# Reading a Binder Interface on SecB

The target is the bacterial protein-export protein SecB.

Target sequence: MADEQPQGNGQGAAQQGEQPKQQFQIAKLYLKDVSLETPNSPEVFTGEWKPQVNVDLTSKTRALQEGHYEVALTVTVTAKQGEKTAYLCEVTQAGVFQIKGFEDAARNGLLGAYCPAQLFPYVRETVNSLITQGGFPAMVLQPVNFDALYQQRLAQAAERQKAEQAQGGGAEAKGSDSTAAQGSDTQQ

Starting binder, the first baseline: DDDFDSFHVRITFFTDDEEEIELFFEVINELLEEFLEELKESDNLEELLKEKPILEKEVDDYKVYLGYEKDEDGDYTIVIVVKENDDDDQ

A model of the two together, with the target as the first chain:
């Protein structure tokens, strides 16, 4: 299916006159971290299986060279039977993405939502493979709405920045900048 | 600005049944979209984020809860918990 990359792919050609050269490429895909721990095997296999399952998803972006970014999606799945951990599975799937010609907000949306969505199928397969190799029933993770997650993170960050400016501005003015704003070195 | 966390979410449920998990995630995505709409419409985001839970929805014999939890670094994690109904008469 040549057209399965809908959003980043469709804007590069045949656009109207004043087009920037928008470029989006997956330069590399790789596993950064893979682990499985089964601390209560084989004893956990003899009991009833009705687990508490915790799924933790985190996406991190790191700027590299010009126009290149690492996006890493970490998924941790922990299953407990009673008070005993049956398994702890952690997978970090990463990619290097080349993104050029987008405005900052659009680029950050690609990094924060689209790239994790591209990485998720690899994480899902690796997690399921590890869990079944550990002797446990399959855990096939379902897709999440990464755009909604990213937008909520943006709202959280905006609120945090607003609160810090209200507090930090006062504190910084009294601490270091108020001394500099007075135009003299303050003796101790 | 060079490095940033795009999101952090934690989901808890008490089953390994594939059909139930599929249903939970469908509801989870509905709650995430509903929450985004409340963020856009809220006059007072600080008060909204203090609610416990912020949103909830029933599905079959379960309730799905969405809220925030503050971590040790002061960042908020979206926390989703799926629990069976208490009385089982649903």
């Amino acid at each position: 299916m040549a057209d399965e990359q809908p959003q980043g792919n469709g804007q590069g050609a045949a656009q109207q006159g004043e087009q920037p050269k928008q470029q989006f490429q997956i330069a590399k895909l790789y596993l950064k971290d893979v682990s499985l721990e089964t601390p209560n095997s084989p004893e956990v296999f003899t009991g009833e299986w009705k687990p508490q399952v915790n799924v933790d998803l985190t996406s991190k972006t790191r700027a590299l060279q010009e126009g290149h970014y690492e996006v890493a999606l970490t998924v941790t799945v922990t299953a407990k039977q009673g008070e005993k951990t049956a398994y702890l599975c952690e997978v970090t799937q990463a990619g290097v993405f080349q993104i050029k010609g987008f405005e900052d907000a659009a680029r950050n949306g690609l990094l924060g939502a689209y790239c994790p969505a591209q990485l998720f199928p690899y994480v899902r397969e690796t997690v399921n493979s590890l869990i079944t190799q550990g002797g446990f029933p399959a855990m096939v993770l379902q897709p999440v709405n990464f755009d909604a997650l990213y937008q909520q993170r943006l709202a959280q960050a905006a609120e945090r920045q607003k609160a810090e400016q209200a507090q930090g501005g006062g504190a910084e003015a009294k601490g270091s900048d108020s001394t500099a704003a007075q135009g003299s070195d303050t003796q101790q | 600005d060079d490095d940033f966390d795009s999101f952090h979410v934690r989901i808890t449920f008490f089953t390994d049944d594939e059909e139930e998990i599929e249903l939970f995630f469908e509801v989870i995505n509905e709650l995430l979209e509903e929450f985004l709409e409340e963020l856009k419409e809220s006059d007072n985001l600080e008060e909204l984020l203090k609610e416990k839970p912020i949103l909830e929805k029933e599905v079959d014999d379960y309730k799905v809860y969405l809220g925030y939890e503050k971590d040790e670094d002061g960042d908020y994690t979206i926390v989703i918990v799926v629990k069976e109904n208490d009385d089982d008469d649903q």

Every structure and every outcome below is computed; no laboratory binding measurement supports them.

## The first strand and its flanking loops

What happens if D3E + D16R + L45R go into the starting binder, touching the N-terminal loop, the loop after strand 1, and helix 2?

Prediction: the modelled interaction gets weaker, so the baseline stays as it is. The binder's Asp16 hydrogen-bonds to target Trp49 and touches Pro51; Arg16 lies against target Lys50 instead. Two like charges side by side may be part of the cost. Glu3 still meets target Arg62, and Arg45 still meets target Glu159, so those contacts reveal little.

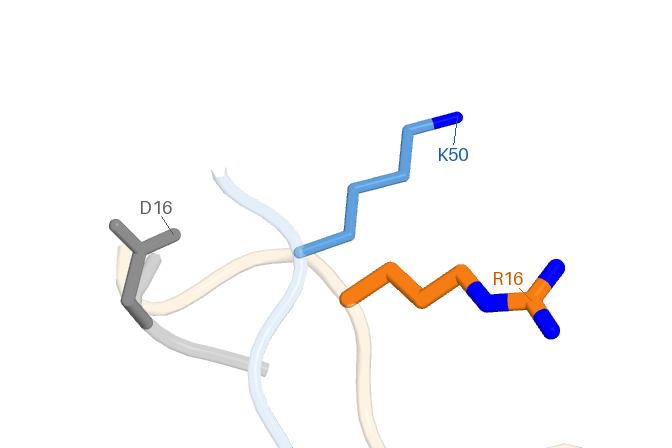
D16R beside target Lys50, with the old side chain in gray, the new one in orange and the target in blue. Each close-up shows one of several predicted models, with close polar atoms joined by dashes; a bond that most other predictions lack is treated as absent in the text.

Now try D3E + S6K + F7L + V9R, a cluster running from the N-terminal loop into strand 1. Does the binder tolerate it?

Prediction: this set ranks far lower than the baseline and is dropped. Phe7 has broad contacts, including target Leu57, Pro116, Phe146 and Leu149; Leu7 keeps the backbone pairing with Ser59 but touches only Tyr150 and Arg153. Arg9 keeps its pairing with Leu57 and reaches Leu149. Lys6 sits by target Lys60, where like charges probably sit poorly. The four substitutions cannot be separated.

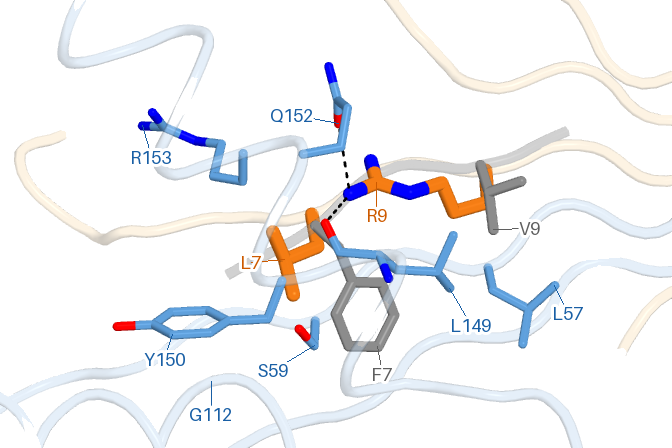
F7L and V9R in strand 1, drawn with target Leu57, Ser59, Leu149 and Arg153.

Would D2N + S6A + F7E + E22F do better, with two changes in the N-terminal loop, one in strand 1 and one in helix 1?

Prediction: the effect is negative, and the baseline holds. Glu7 touches target Leu149 and Arg153 but gives up the rest of Phe7's contacts, along with the backbone pairing to Ser59. Replacing an aromatic ring with a charged chain plausibly hurts on this largely nonpolar patch. Ala6 keeps its backbone bond to Ser59 but leaves Gly112, while Phe22 still meets target Gln142.

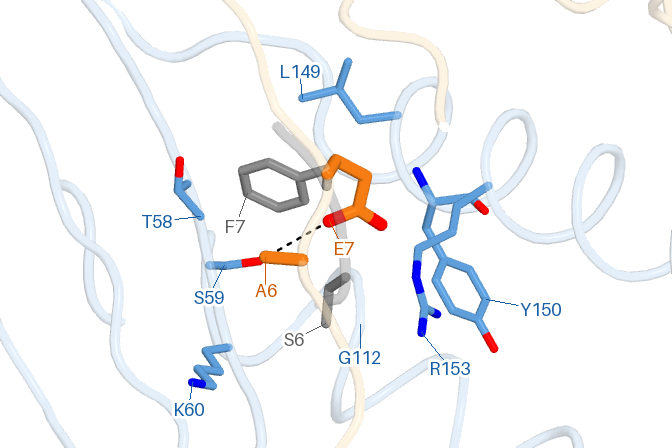
F7E and S6A, drawn with target Ser59, Gly112, Leu149 and Arg153.

## The N-terminal loop

What does an aromatic residue near the start of the chain do? This round combines D2Y + F13M + E46M + G74A, in the loop, strand 1, helix 2 and strand 4.

Prediction: the set ranks level with the baseline, which is kept. Tyr2 gains contacts with target Ala63, Tyr69 and Arg107, including a hydrogen bond to Arg107. Met13 keeps its backbone pairing with Val53 but loses side-chain contact with Val53, Val55 and Met139. Ala74 gains a backbone bond to Arg160, and position 46 has no target contact either way. Gains and losses may simply offset each other.

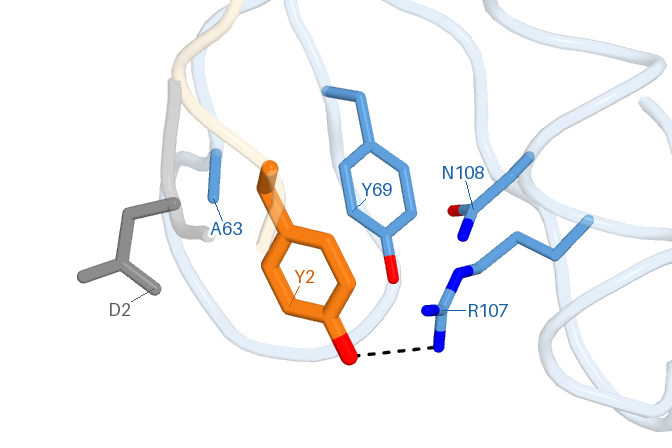
D2Y near target Ala63, Tyr69 and Arg107.

Next, D5L + S6D + F7Y + E22K: three neighbors at the loop-strand junction and one residue on helix 1. Up or down?

Prediction: affinity is higher, and all four substitutions carry forward into a new baseline. Leu5 leaves target Lys60 for Tyr150, Arg153, Leu154 and Ala157. Asp6 now touches Lys60, and its side chain bonds to the backbone of Thr61. Tyr7 keeps the Ser59 pairing and adds a side-chain bond to the backbone of Gly112. Lys22 still meets Gln142. The broader contacts may help, but no single change can be credited.

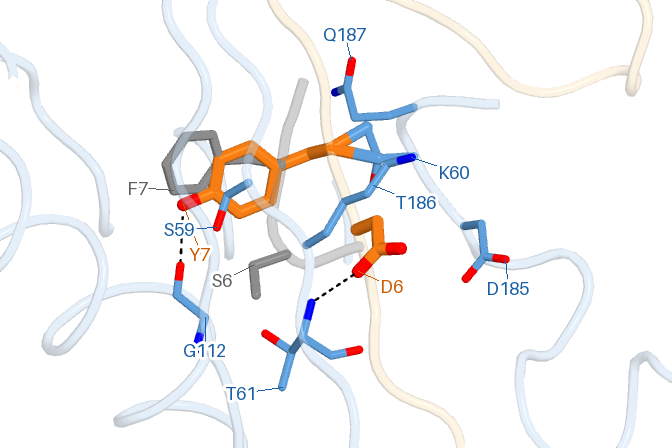
F7Y and S6D, drawn with target Ser59, Lys60, Thr61 and Gly112.

On that new baseline, can the loop's Phe4 shrink? The round is F4L + V9F + D75N, with the other two changes in strands 1 and 4.

Prediction: no clear change, so the baseline stays. Phe4 touches a pocket that includes target Tyr69, Asn108 and Leu111; Leu4 moves to Ala157, while the neighboring Leu5 turns toward Thr61 and Asn108. That partial swap may soften the loss. Phe9 keeps its contacts with Leu57 and Leu149. Asn75 gives up a salt bridge with target Arg160, with no visible penalty in this set.

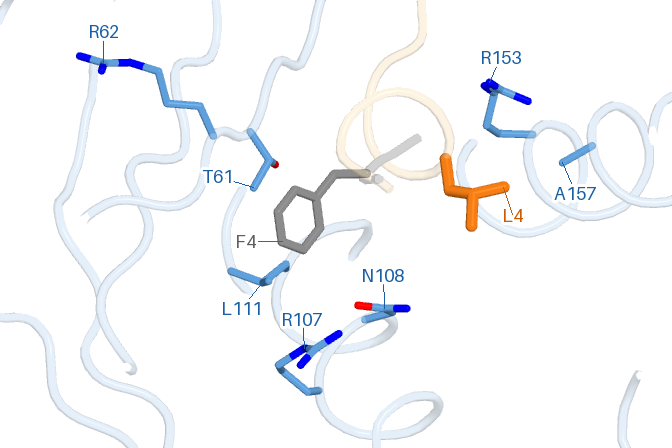
F4L, drawn with target Thr61, Asn108, Leu111 and Ala157.

## The turn, helix 1 and helix 2

What if F14P + F35I + L45V trim three larger side chains, in the loop after strand 1, in helix 1 and in helix 2?

Prediction: the modelled interaction gets stronger, and all three substitutions join the baseline. The contacts do not explain why. Pro14 makes only marginal contact where Phe14 lay on target Gln52, Ile35 loses Phe35's contact with Gln152, and Val45 keeps the contact with Glu159.

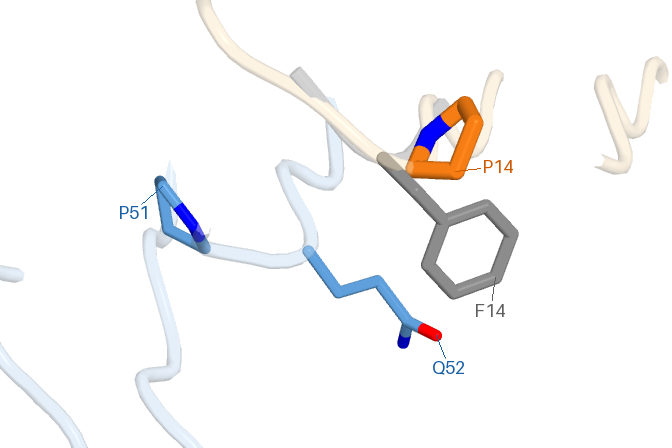
F14P beside target Pro51 and Gln52.

How does the updated baseline take F4L + I21V + L39A + E84A, spread over the loop, helix 1 and strand 4?

Prediction: it ranks lower, and the set is discarded. Leu4 stays near target Thr61 and Tyr69 but loses Asn108 and Leu111. Ala39 no longer reaches Gln152 or Ala155, and Ala84 gives up a salt bridge with Lys50. Val21 has little contact, much like Ile21. Shortening Leu39 probably removes useful nonpolar contact, though its share of the loss is not isolated.

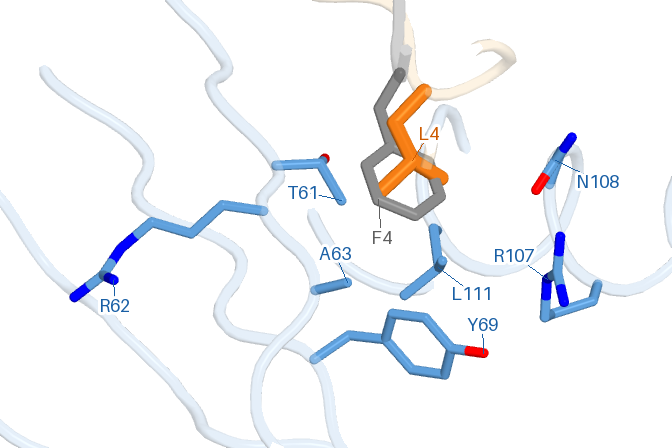
F4L, drawn with target Thr61, Tyr69, Asn108 and Leu111.

Does keeping the charge but lengthening the chain work at position 16? Here D16E comes with L49P in helix 2 and Y68F in strand 3.

Prediction: affinity is lower than the baseline's, which remains in place. Glu16 keeps the hydrogen bond to target Trp49 and adds contact with Pro137, so the visible losses lie elsewhere. Pro49 loses Leu49's contact with Gln156, and Phe68 loses Tyr68's hydrogen bond to Gln152. Proline commonly disturbs helices, which makes L49P a suspect, not a proven cause.

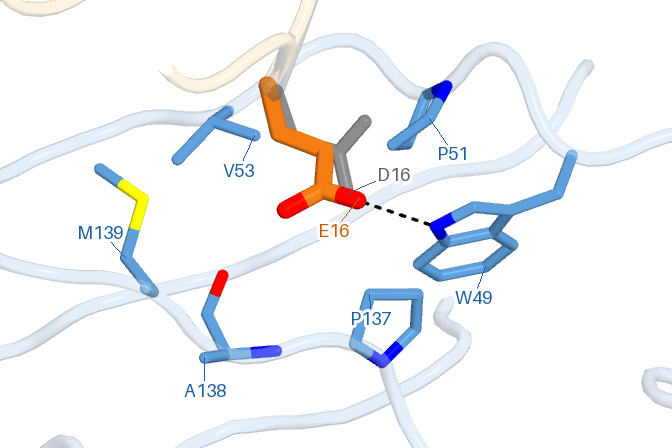
D16E, drawn with target Trp49, Pro51 and Pro137.

## Strand 1 with helix 1 behind it

Is the hydroxyl on Tyr7 essential? Consider Y7F + H8K + F13L in strand 1, plus D87E near the C-terminus.

Prediction: the result is about even, and the baseline is unchanged. Phe7 loses the bond to Gly112's backbone but gains target Pro116 and keeps Phe146 and Leu149. Lys8 loses His8's hydrogen bond to Asp56, and Leu13 keeps only its backbone pairing with Val53. Residue 87 has no contact before or after. An aromatic ring at position 7 may matter more than its hydroxyl.

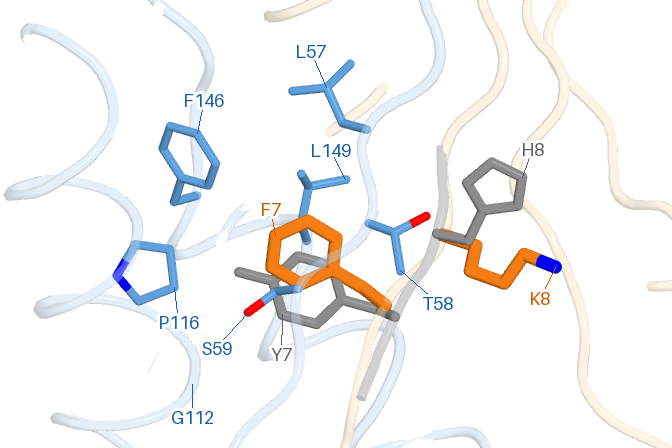
Y7F and H8K, drawn with target Ser59, Gly112, Pro116 and Leu149.

Can a helix 1 residue turn from nonpolar to polar? The round is E18P + L32N in helix 1, with Y68F in strand 3.

Prediction: the set ranks on a par with the baseline, so nothing is adopted. Leu32 touches target Leu149; Asn32 instead hydrogen-bonds to Gln152 through both its backbone and its side chain. A polar partner for a polar residue may balance the lost nonpolar contact. Phe68 loses its bond to Gln152, and position 18 touches nothing in either version.

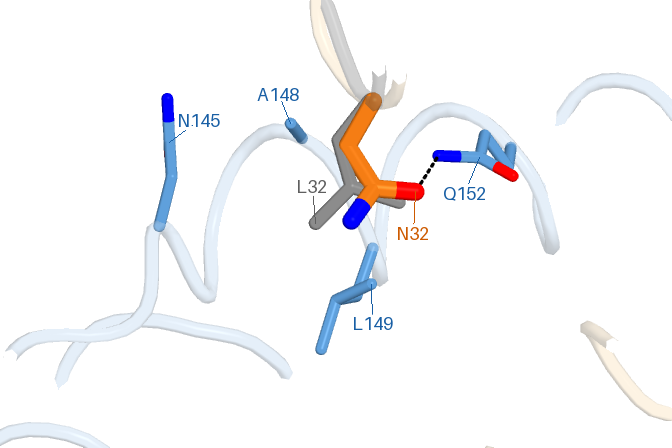
L32N, drawn with target Leu149 and Gln152.

What about V9P + T15R + L39K + D75Y, spanning strand 1, the following loop, helix 1 and strand 4?

Prediction: the effect is negative, and the baseline survives. Tyr75 loses Asp75's salt bridges with target Arg153 and Arg160, though it still touches both. Lys39 keeps Leu39's contacts, and Arg15 keeps its backbone pairing with Pro51. Pro9 is still modelled as paired with Leu57, but proline has no backbone N–H and generally suits strands poorly, which may contribute.

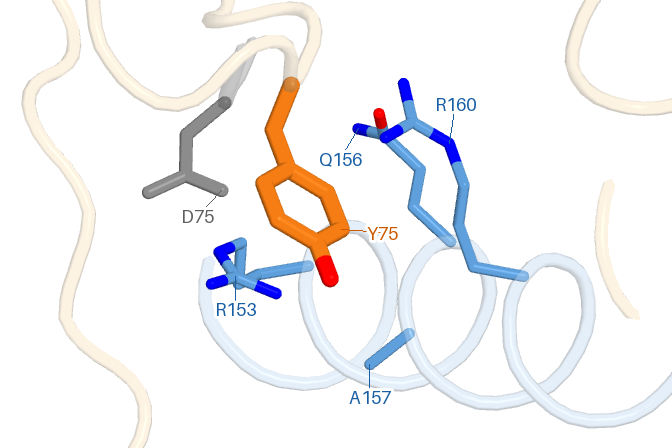
D75Y, drawn with target Arg153, Gln156, Ala157 and Arg160.

How much side chain can go at once? Y7N + H8G + F13L thin out strand 1, while L36G does the same in helix 1.

Prediction: surprisingly, there is no clear shift, and the baseline stays. Asn7 loses target Phe146 and Tyr150 but bonds to Leu149's backbone; Gly8 loses the Asp56 bond; Gly36 gives up most of Leu36's contact with Ala148 and Gln151. The backbone pairings with Ser59 and Val53 persist, which may cushion the losses.

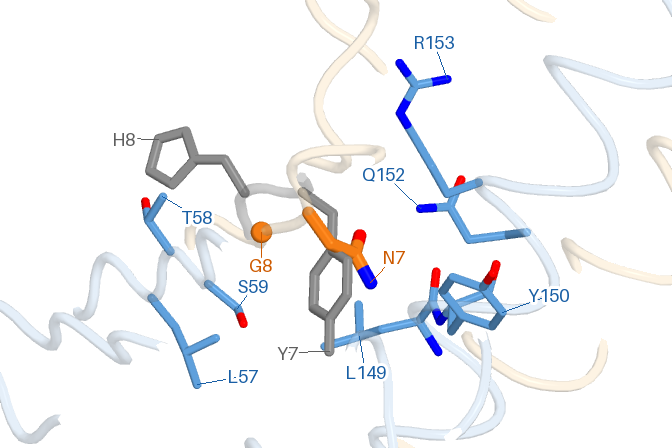
Y7N and H8G, drawn with target Ser59, Leu149 and Arg153.

## Fine adjustments along the loops and strands

Do close relatives behave alike? L5I + T15M + D16E + I78L changes two loops and strand 4.

Prediction: the set ranks about equal to the baseline, which is retained. Ile5 keeps target Tyr150 and Arg153 but loses Leu154 and Ala157. Met15 adds contact with Pro51, Val53 and Met139. Glu16 exchanges its bond to Trp49 for a salt bridge with Lys50, a natural pairing of opposite charges that may offset the loss. Leu78 still meets Gln152.

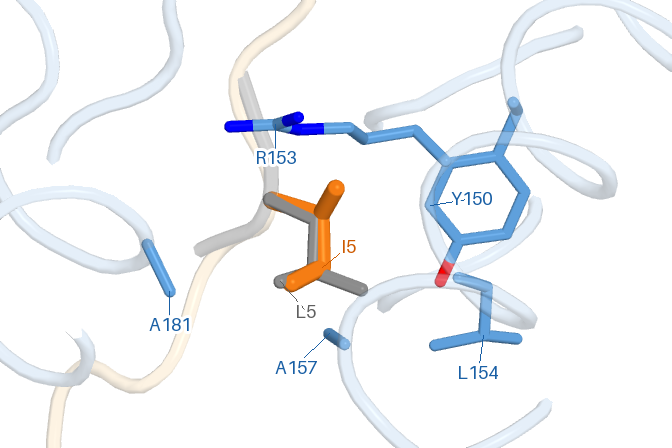
L5I, drawn with target Tyr150, Arg153, Leu154 and Ala157.

Would reversing a charge show up? F4L + D6S + R10E + L36V affects the loop, strand 1 and helix 1.

Prediction: no clear difference, so the baseline is kept. Glu10 sits near target Asp56, an unfavorable like charge, yet no overall penalty appears. Ser6 loses Asp6's contact with Lys60 and its bond to Thr61, but keeps its backbone bond to Arg153. Leu4 moves to Leu154 and Ala157 as Leu5 shifts toward Asn108 and Leu111, an exchange that may limit the loss.

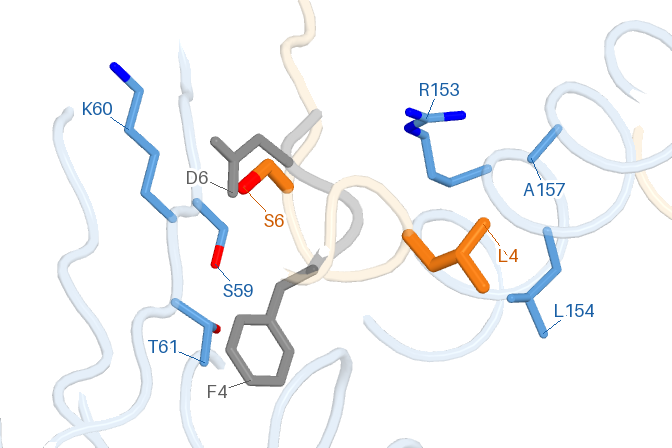
F4L and D6S, drawn with target Lys60, Thr61, Arg153 and Ala157.

Finally, must residue 5 be nonpolar? L5Q joins R10K + F13L in strand 1.

Prediction: the set lands level with the baseline, and none of it is adopted. Gln5 gives up target Tyr150, Leu154 and Ala157 but hydrogen-bonds to Arg153, which may compensate. Lys10 has only slight contact near Asp56, and Leu13 again relies on its backbone pairing with Val53.

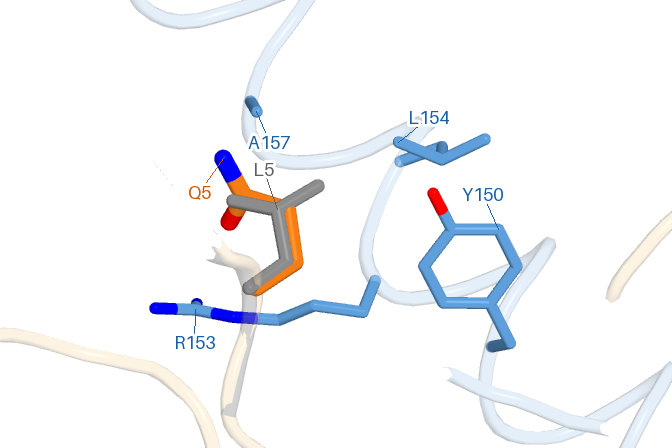
L5Q, drawn with target Tyr150, Arg153, Leu154 and Ala157.

The best design overall is the starting binder with D5L + S6D + F7Y + E22K and F14P + F35I + L45V. It ranks higher than the start.

Final binder: DDDFLDYHVRITFPTDDEEEIKLFFEVINELLEEILEELKESDNVEELLKEKPILEKEVDDYKVYLGYEKDEDGDYTIVIVVKENDDDDQ

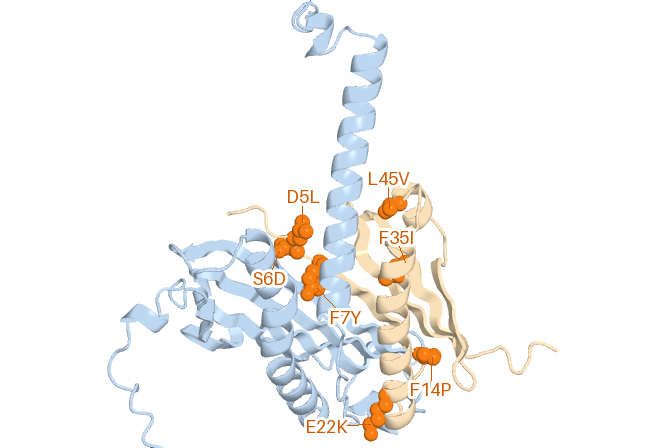
The whole final complex, with the target in pale blue, the binder in pale orange and the side chains that differ from the start as orange spheres.

## What this target wants from a binder

The predictions favor a binder strand paired with target residues 53 to 59, with residues 7, 9, 11 and 13 supplying backbone bonds. At position 7, Tyr or Phe suits the patch around Phe146 and Leu149. Asn appears in a neutral set, so an aromatic is favored rather than required; Leu and Glu appear only in losing sets.

Position 5 accepts Leu, Ile or Gln. Position 6 accepts Asp or Ser in the improved background, while Lys beside target Lys60 looks risky. Position 4 tolerates Leu in two of three sets. Position 9 tolerates Val or Phe; Arg and Pro occur only in losing sets. Position 13 can lose its aromatic ring without a clear penalty.

On helix 1, keeping Leu39 is prudent, since both sets that change it rank lower. Position 32 can be nonpolar or polar, and position 36 is forgiving. Near target Lys50, an acidic residue at 16 is the safer choice, although Glu gives mixed results. Proline at position 49 is best avoided. Most of these lessons come from combined substitutions, so they are leads for testing, not settled rules.